Side-chain changes in a minibinder against the regulatory protein RecX

The surface that the binder covers on RecX, a regulatory protein from Pseudomonadota, is formed mainly by helices and a connecting loop in the C-terminal half of the sequence shown. It mixes aliphatic and aromatic side chains with polar and charged ones. The binder, a helical protein of 71 residues, meets it with its first two helices.

Target sequence: MKKKISTKDIRLKIMNALSRREHSEKEIYLKFINLVDSKNNLLEEIVKLKEEGLISNQRYAEAYIRSRFHSGFGPVRIKYELGKKGVIETTIIKAFQETDLDWDDKLKSEFKKKYESNEVKNLNINKISKFFLYRGFDLEKISKLIKSN

Starting binder sequence: MVSLIREMLEDLDEMLEKKADPDAIKPYLFLVRRAIKSLADKHPEKAEDVRAFRRKLAELIRRYEEYVASQ

Predicted structure:
């Protein structure tokens, strides 16, 4: 028989999750809401952990941006995904500023990884454009890159 | 740019027809809207195409909203 997490134990369970990586407030809520015996106690503990600095949407957003950057995704998609994770726009803007990543350089390197320079003139430009648009890069930057190759 | 946007709208139409994951559709809708704006800004001579694309996108947004509401 699976026992619900009591008020006494909820903090320890949340801390264990946080020890593995940053989580957004919404992520913690969704992770534990169906496992606890009291919604109000979960919400109160999230507030306490925020006040203590152990939950931070800012740090979560920065870690998320870095992870998605390394996976080859662009800022347009990452901003959308962070919004779905419950991070508000002002925090997203600050997180992009704090990570200070070179998105133009990232687009160039992902393009080089996928295509050899001679290959581009024989490729479907629309297919190339759609791939990087779906990855979340800016259309004007994609178009400029394709023209220069 | 006209042919790219046309293909992207066709892709969205197909995604909705096949009941793709709404979280894959929503960001693509934003990207198409931005692509249409870029066409309008850079190529004012393509105003007729822009109007047609905006009408089609509005239709796809309505279908998306109906699909999400049914989930």
């Amino acid at each position: 028989m699976k026992k619900k997490i009591s008020t006494k134990d909820i903090r320890l369970k949340i801390m264990n999750a946080l020890s593995r990586r940053e989580h957004s407030e919404k992520e913690i809520y969704l992770k534990f809401i169906n496992l606890v015996d009291s919604k109000n106690n979960l919400l109160e503990e999230i507030v306490k952990l925020k006040e203590e600095g152990l939950i931070s949407n800012q740090r979560y957003a920065e870690a998320y941006i870095r992870s998605r950057f390394h996976s080859g995704f662009g800022p347009v998609r990452i901003k959308y995904e962070l919004g779905k994770k419950g991070v508000i726009e002002t925090t997203i803007i600050k997180a992009f500023q704090e990570t200070d990543l070179d998105w133009d350089d990232k687009l160039k390197s992902e393009f080089k990884k996928k295509y050899e320079s001679n290959e581009v003139k024989n490729l479907n430009i629309n297919k190339i454009s759609k791939f990087f648009l779906y990855r979340g890069f800016d259309l004007e930057k994609i178009s400029k890159l394709i023209k220069s190759n | 740019m006209v042919s790219l946007i046309r293909e992207m709208l066709e892709d969205l139409d197909e995604m909705l027809e096949k009941k793709a994951d709404p979280d894959a559709i929503k960001p693509y809708l934003f990207l198409v809207r931005r692509a249409i704006k870029s066409l309008a800004d850079k190529h004012p001579e393509k105003a007729e195409d822009v109007r047609a694309f905006r009408r089609k996108l509005a239709e796809l947004i309505r279908r998306y909203e109906e699909y999400v509401a049914s989930q």

All structures and binding outcomes described here come from calculation, and none has been measured. Each candidate is made from the best design so far, called the incumbent, and is compared with it.

The first candidate carries M8F. Met8, in the binder's first helix, rests against target Lys130 and Leu133. Predicted binding is reduced, and the calculation gives no reliable placement of the binder. A rigid ring may fit poorly where methionine can bend around its neighbors.

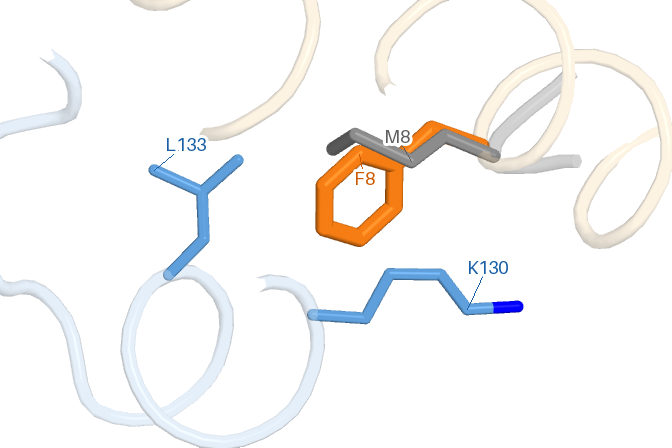
M8F is shown beside target Lys130 and Leu133, with the old side chain in gray, the new one in orange and target residues in blue. In every panel, a dashed line is a polar contact in that particular model; the text counts only contacts that most of the models share.

The change M1F replaces the binder's N-terminal methionine, which lies against target Leu139. Computed binding stays about level, and the starting design remains the incumbent. Phenylalanine reaches the same leucine, suggesting that either nonpolar group serves. Elsewhere, binder Arg34 gains contact with target Val76, while binder Lys26, Tyr28 and Leu31 each lose some packing.

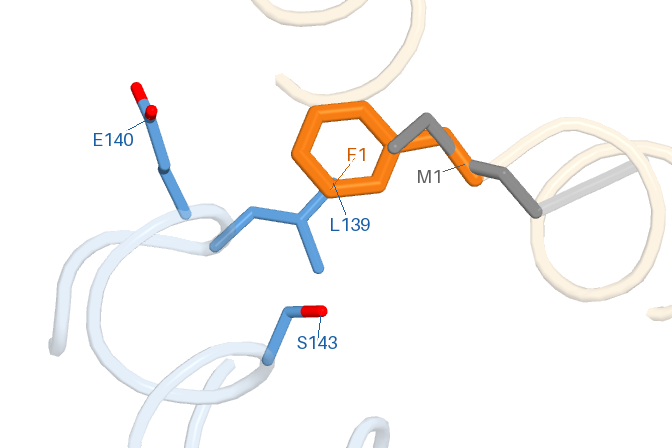
M1F is shown with target Leu139, Glu140 and Ser143.

In S3H, histidine replaces a first-helix serine that forms a hydrogen bond with target Asn126. The calculation disfavors this candidate and yields no dependable complex. Histidine can also form hydrogen bonds, but its larger ring probably cannot reproduce the geometry of the short hydroxyl.

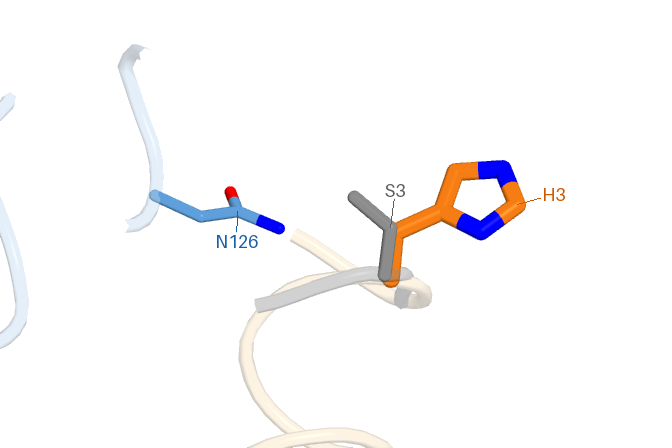
S3H is shown with target Asn126.

The next change, A35L, is in the binder's second helix, where Ala35 only grazes target Leu139. Computed binding goes up, and this candidate becomes the incumbent. Leu35 packs against both Leu133 and Leu139 of the target, plausibly filling a nonpolar space that a methyl group leaves open. Binder Arg34 also meets target Val76, although binder Met8, Lys26 and Leu31 lose contact with target Leu133, Tyr80 and Val76, respectively.

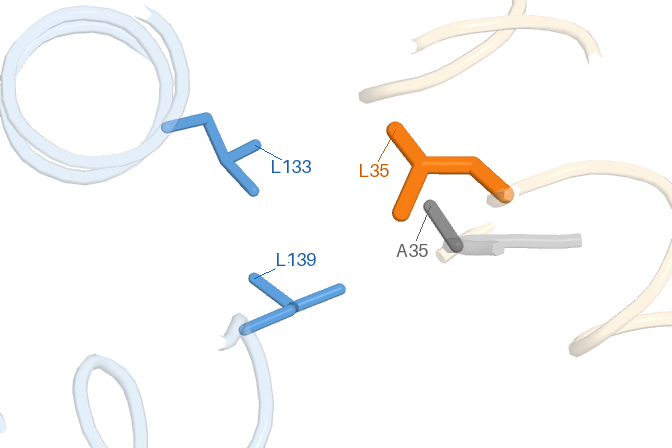
A35L is shown with target Leu133 and Leu139.

L4Y alters a first-helix leucine that sits among target Asn126, Ser129, Lys130 and Leu139. Predicted binding is greatly reduced, with no trustworthy arrangement of the two proteins. The site appears too closely enclosed for a long ring ending in a hydroxyl.

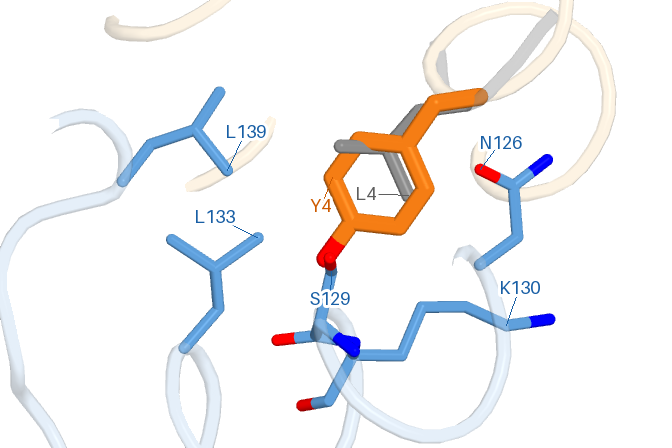
L4Y, with the variant laid onto the earlier design's pose, is shown among target Asn126, Ser129, Lys130, Leu133 and Leu139.

With L31F, an aromatic ring replaces a second-helix leucine that touches target Leu133. The calculation shows no clear preference, and the incumbent stays. Phe31 leaves Leu133 for target Val76, Arg77, Tyr134 and Gly136, and the backbone of binder Ala24 gains a hydrogen bond to Tyr134. There seems to be room for the ring, but its wider reach brings no evident net gain.

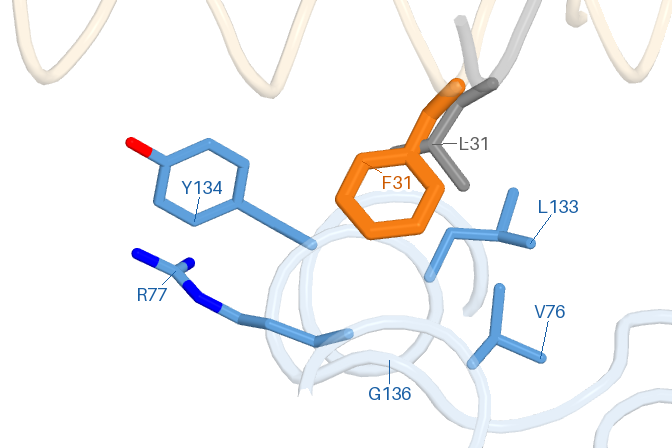
L31F is shown with target Val76, Arg77, Leu133, Tyr134 and Gly136.

One candidate combines M1N and M8I. In the incumbent, binder Met1 touches target Leu139 and binder Met8 touches target Lys130. Predicted binding is essentially unchanged, so neither change is kept. Asn1 has no stable partner, whereas Ile8 preserves the packing on Lys130. Binder Leu4, Glu7 and Asp11 gain contacts, and binder Arg34 and Leu35 lose some. The Met1 contact seems dispensable and isoleucine acceptable at position 8, although opposing effects could be cancelling.

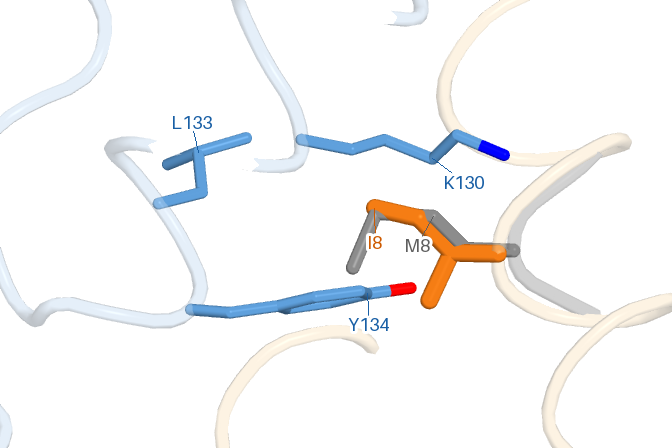
M8I is shown with target Lys130, Leu133 and Tyr134.

Another pairing joins M8E with L31W, replacing the binder methionine against target Lys130 and the binder leucine against target Leu133. Computed binding goes down sharply, and no credible pose emerges. Either the added charge or the bulky indole could be responsible, and this candidate alone cannot separate them.

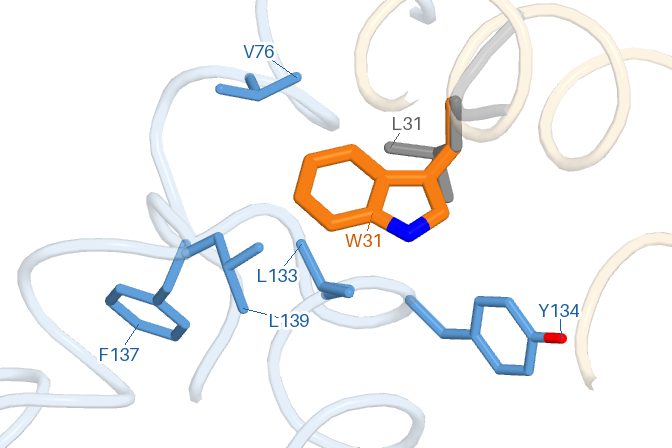
L31W, with the variant laid onto the earlier design's pose, is shown with target Val76, Leu133, Tyr134, Phe137 and Leu139.

M8E is then made by itself, again removing the methionine that lies along target Lys130. It is strongly disfavored by the calculation, which again cannot place the binder with confidence. This change is thus enough to account for the preceding loss, leaving the effect of Trp31 unknown. Glutamate might seem a natural partner for lysine, but position 8 probably covers the lysine's hydrocarbon stem, where a carboxylate would be costly to bury.

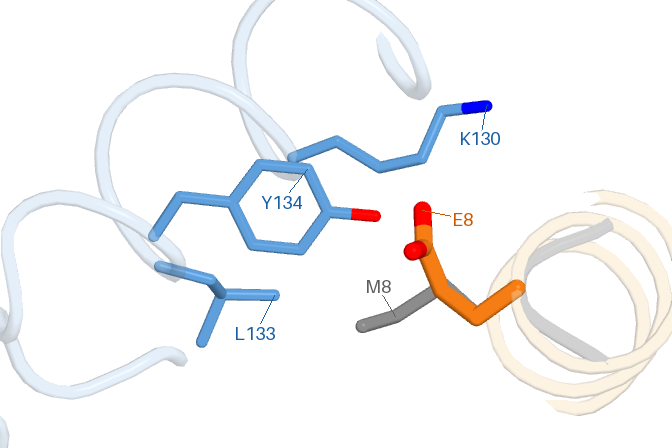
M8E, with the variant laid onto the earlier design's pose, is shown with target Lys130, Leu133 and Tyr134.

The change E7Y removes a first-helix glutamate that packs against and hydrogen-bonds to target Asn126 while forming a salt bridge with target Lys130. Predicted binding is reduced. Tyr7 lies against target Asn126, Lys127 and Lys130 but makes neither polar interaction, and neighboring contacts shift, with binder Leu4 leaving Lys130. Packing apparently does not compensate for the lost carboxylate.

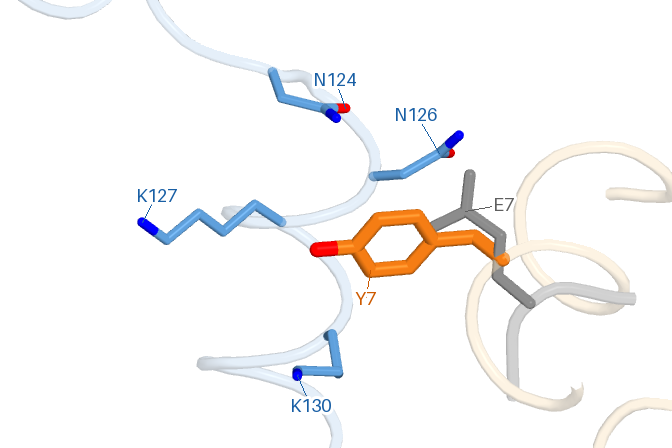
E7Y is shown with target Asn124, Asn126, Lys127 and Lys130.

D11E and L35F are introduced together. Binder Asp11, in the first helix, forms a salt bridge with target Lys130, and binder Leu35 lies against target Leu133 and Leu139. Computed binding falls steeply. The binder adopts a different pose, in which Glu11 has no lasting contact and Phe35 meets target Arg59, outside the original site. Both side chains are larger than those they replace and either might upset the fit, so the loss cannot be assigned to one.

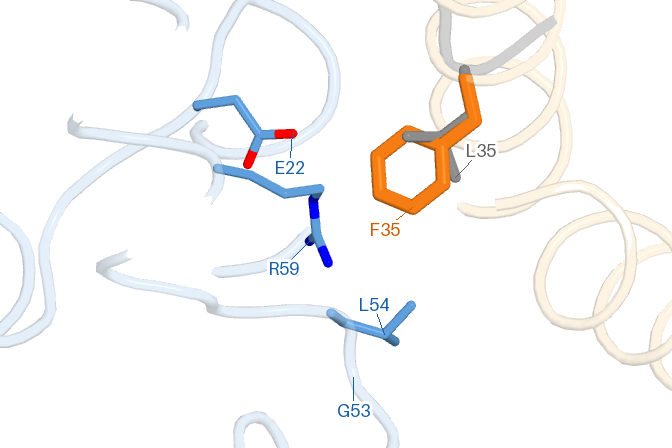
L35F, with the old binder laid onto the new pose, is shown with target Glu22, Gly53, Leu54 and Arg59.

E7K reverses the charge of the binder glutamate that engages target Asn126 and Lys130. Here predicted binding is reduced. The binder sits differently, and Lys7 finds no consistent partner. Repulsion from Lys130 may contribute, but what this change shares with E7Y is removal of the acid, the simplest explanation for both results.

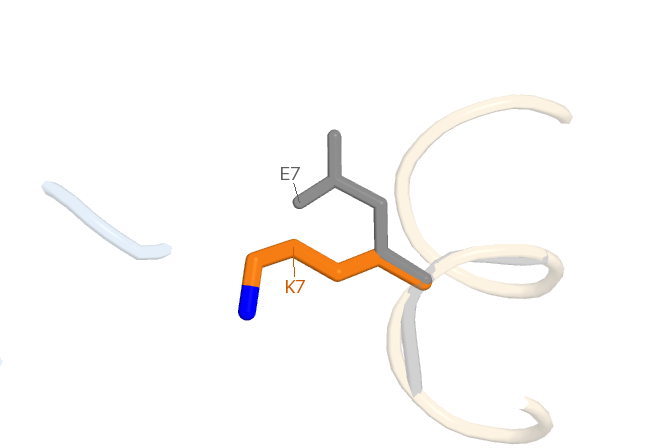
E7K is shown with the old binder laid onto the new pose and no target residue near enough to draw.

The change L9A shortens a first-helix leucine that has no regular contact with the target. Computed binding is about the same, and the change is not retained. Ala9 likewise stays clear of RecX, so this side chain appears to matter little to the interface.

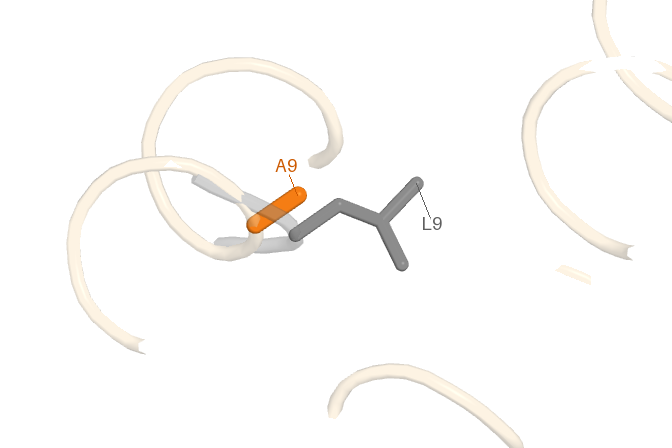
L9A is shown with no target residue close enough to be drawn.

L35I substitutes an isomer for the binder leucine that spans target Leu133 and Leu139. The calculation rates the two designs about equally, and Leu35 stays. Ile35 keeps only the contact with Leu133, which binder Met8 now touches again. A medium-sized aliphatic group seems to matter more here than its exact branching.

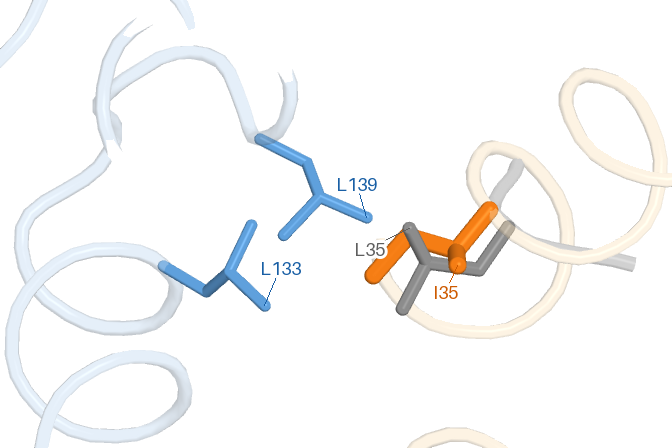
L35I is shown with target Leu133 and Leu139.

In L4D, aspartate takes the place of the binder leucine surrounded by target Asn126, Ser129, Lys130 and Leu139. Computed binding goes down by a wide margin, and the binder has no well-defined position. Aspartate probably loses the nonpolar packing and buries a charge, despite the nearby lysine. Together with L4Y, this suggests that the site selects for both size and hydrophobicity.

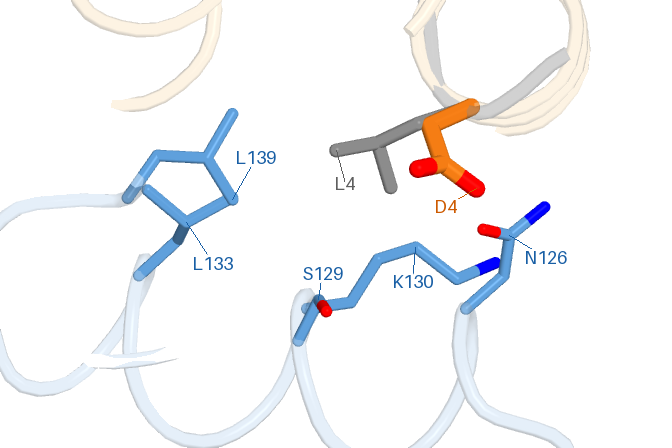
L4D, with the variant laid onto the earlier design's pose, is shown among target Asn126, Ser129, Lys130, Leu133 and Leu139.

The change S38K lengthens a second-helix serine that makes no persistent contact with RecX. Predicted binding is improved, and the candidate, which also carries A35L, becomes the incumbent. Lys38 forms a salt bridge with target Asp138, a loop residue already paired with binder Arg34 one helical turn away. The gain likely comes from reaching a complementary charge without displacing an existing contact.

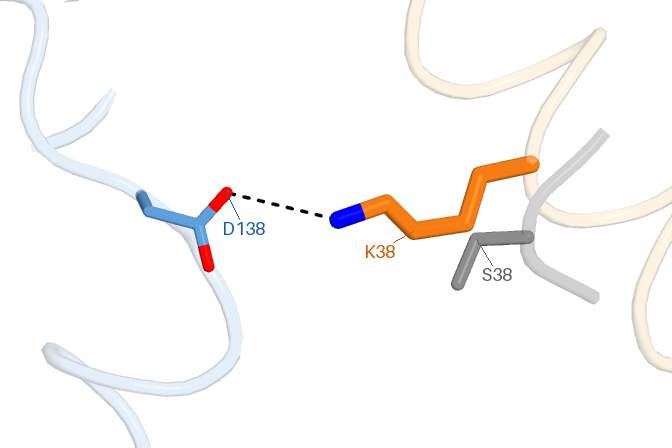
S38K is shown with target Asp138.

D11W places tryptophan where the binder's aspartate pairs with target Lys130. The calculation strongly disfavors it and settles on no convincing complex. Loss of the salt bridge and crowding by the indole are both plausible causes. The result parallels those at position 7, where replacing the other acid facing Lys130 also lowers computed binding.

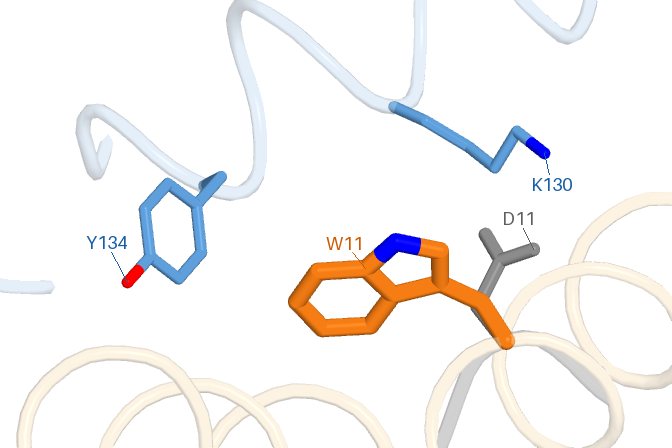
D11W, with the variant laid onto the earlier design's pose, is shown with target Lys130 and Tyr134.

P27Y is combined with R62E. Binder Pro27, in the second helix, only brushes target Arg77 and Tyr80, while binder Arg62, in the third, has no sustained contact with the target. Computed binding goes up greatly, and both changes are carried forward. Tyr27 packs against target Arg77, Tyr80 and Tyr134 and forms a hydrogen bond to the backbone of Tyr134. Binder Asp23 regains a salt bridge with target Lys84, and Glu62 remains out of contact. These contacts suggest that tyrosine suits the site by offering both a flat ring and a polar tip. Neither change is tested alone, however, and Glu62 could contribute through overall charge.

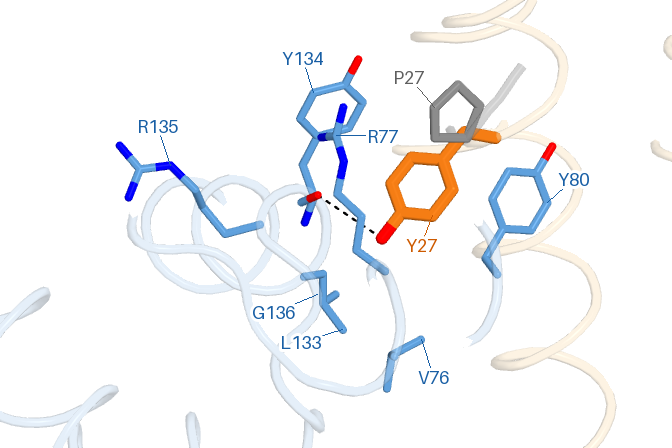
P27Y is shown with target Val76, Arg77, Tyr80, Leu133, Tyr134, Arg135 and Gly136.

This candidate is the best design overall. It carries P27Y, A35L, S38K and R62E, its modelled interface is defined with confidence, and its predicted binding is far better than that of the starting design.

Final binder sequence: MVSLIREMLEDLDEMLEKKADPDAIKYYLFLVRRLIKKLADKHPEKAEDVRAFRRKLAELIERYEEYVASQ

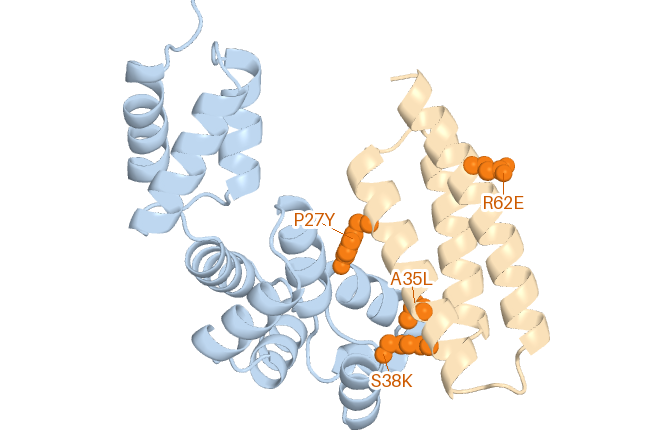
The whole final complex is shown with the target in pale blue, the binder in pale orange and the side chains that differ from the start as orange spheres.

Against this surface of RecX, the predictions favor a first helix that fits closely around target Asn126 and Lys130. In the binder, that means a small hydrogen-bonding serine at position 3, leucine at 4, methionine or possibly isoleucine at 8, and acids at 7 and 11 to meet the lysine's charge. Binder positions 1 and 9 appear more permissive.

On the second helix, the predictions favor leucine or isoleucine at position 35, facing the target's nonpolar patch at Leu133 and Leu139, and lysine at 38 to join Arg34 at target Asp138. Tyrosine at 27, tested only alongside Glu62, fits among target Arg77, Tyr80 and Tyr134, and position 31 accepts leucine or phenylalanine. Binder Tyr28 and Phe30 add aromatic packing, while binder Asp23 and Lys42 pair with target Lys84 and Glu140, though none of these four is varied.

The changes to avoid, according to the calculation, are bulky rings at binder positions 3, 4, 7, 8 and 11, acids at the nonpolar positions 4 and 8, and loss of either carboxylate facing target Lys130. The predictions instead favor extending small second-helix side chains that fall short of the target, with chemistry matched to the surface they reach.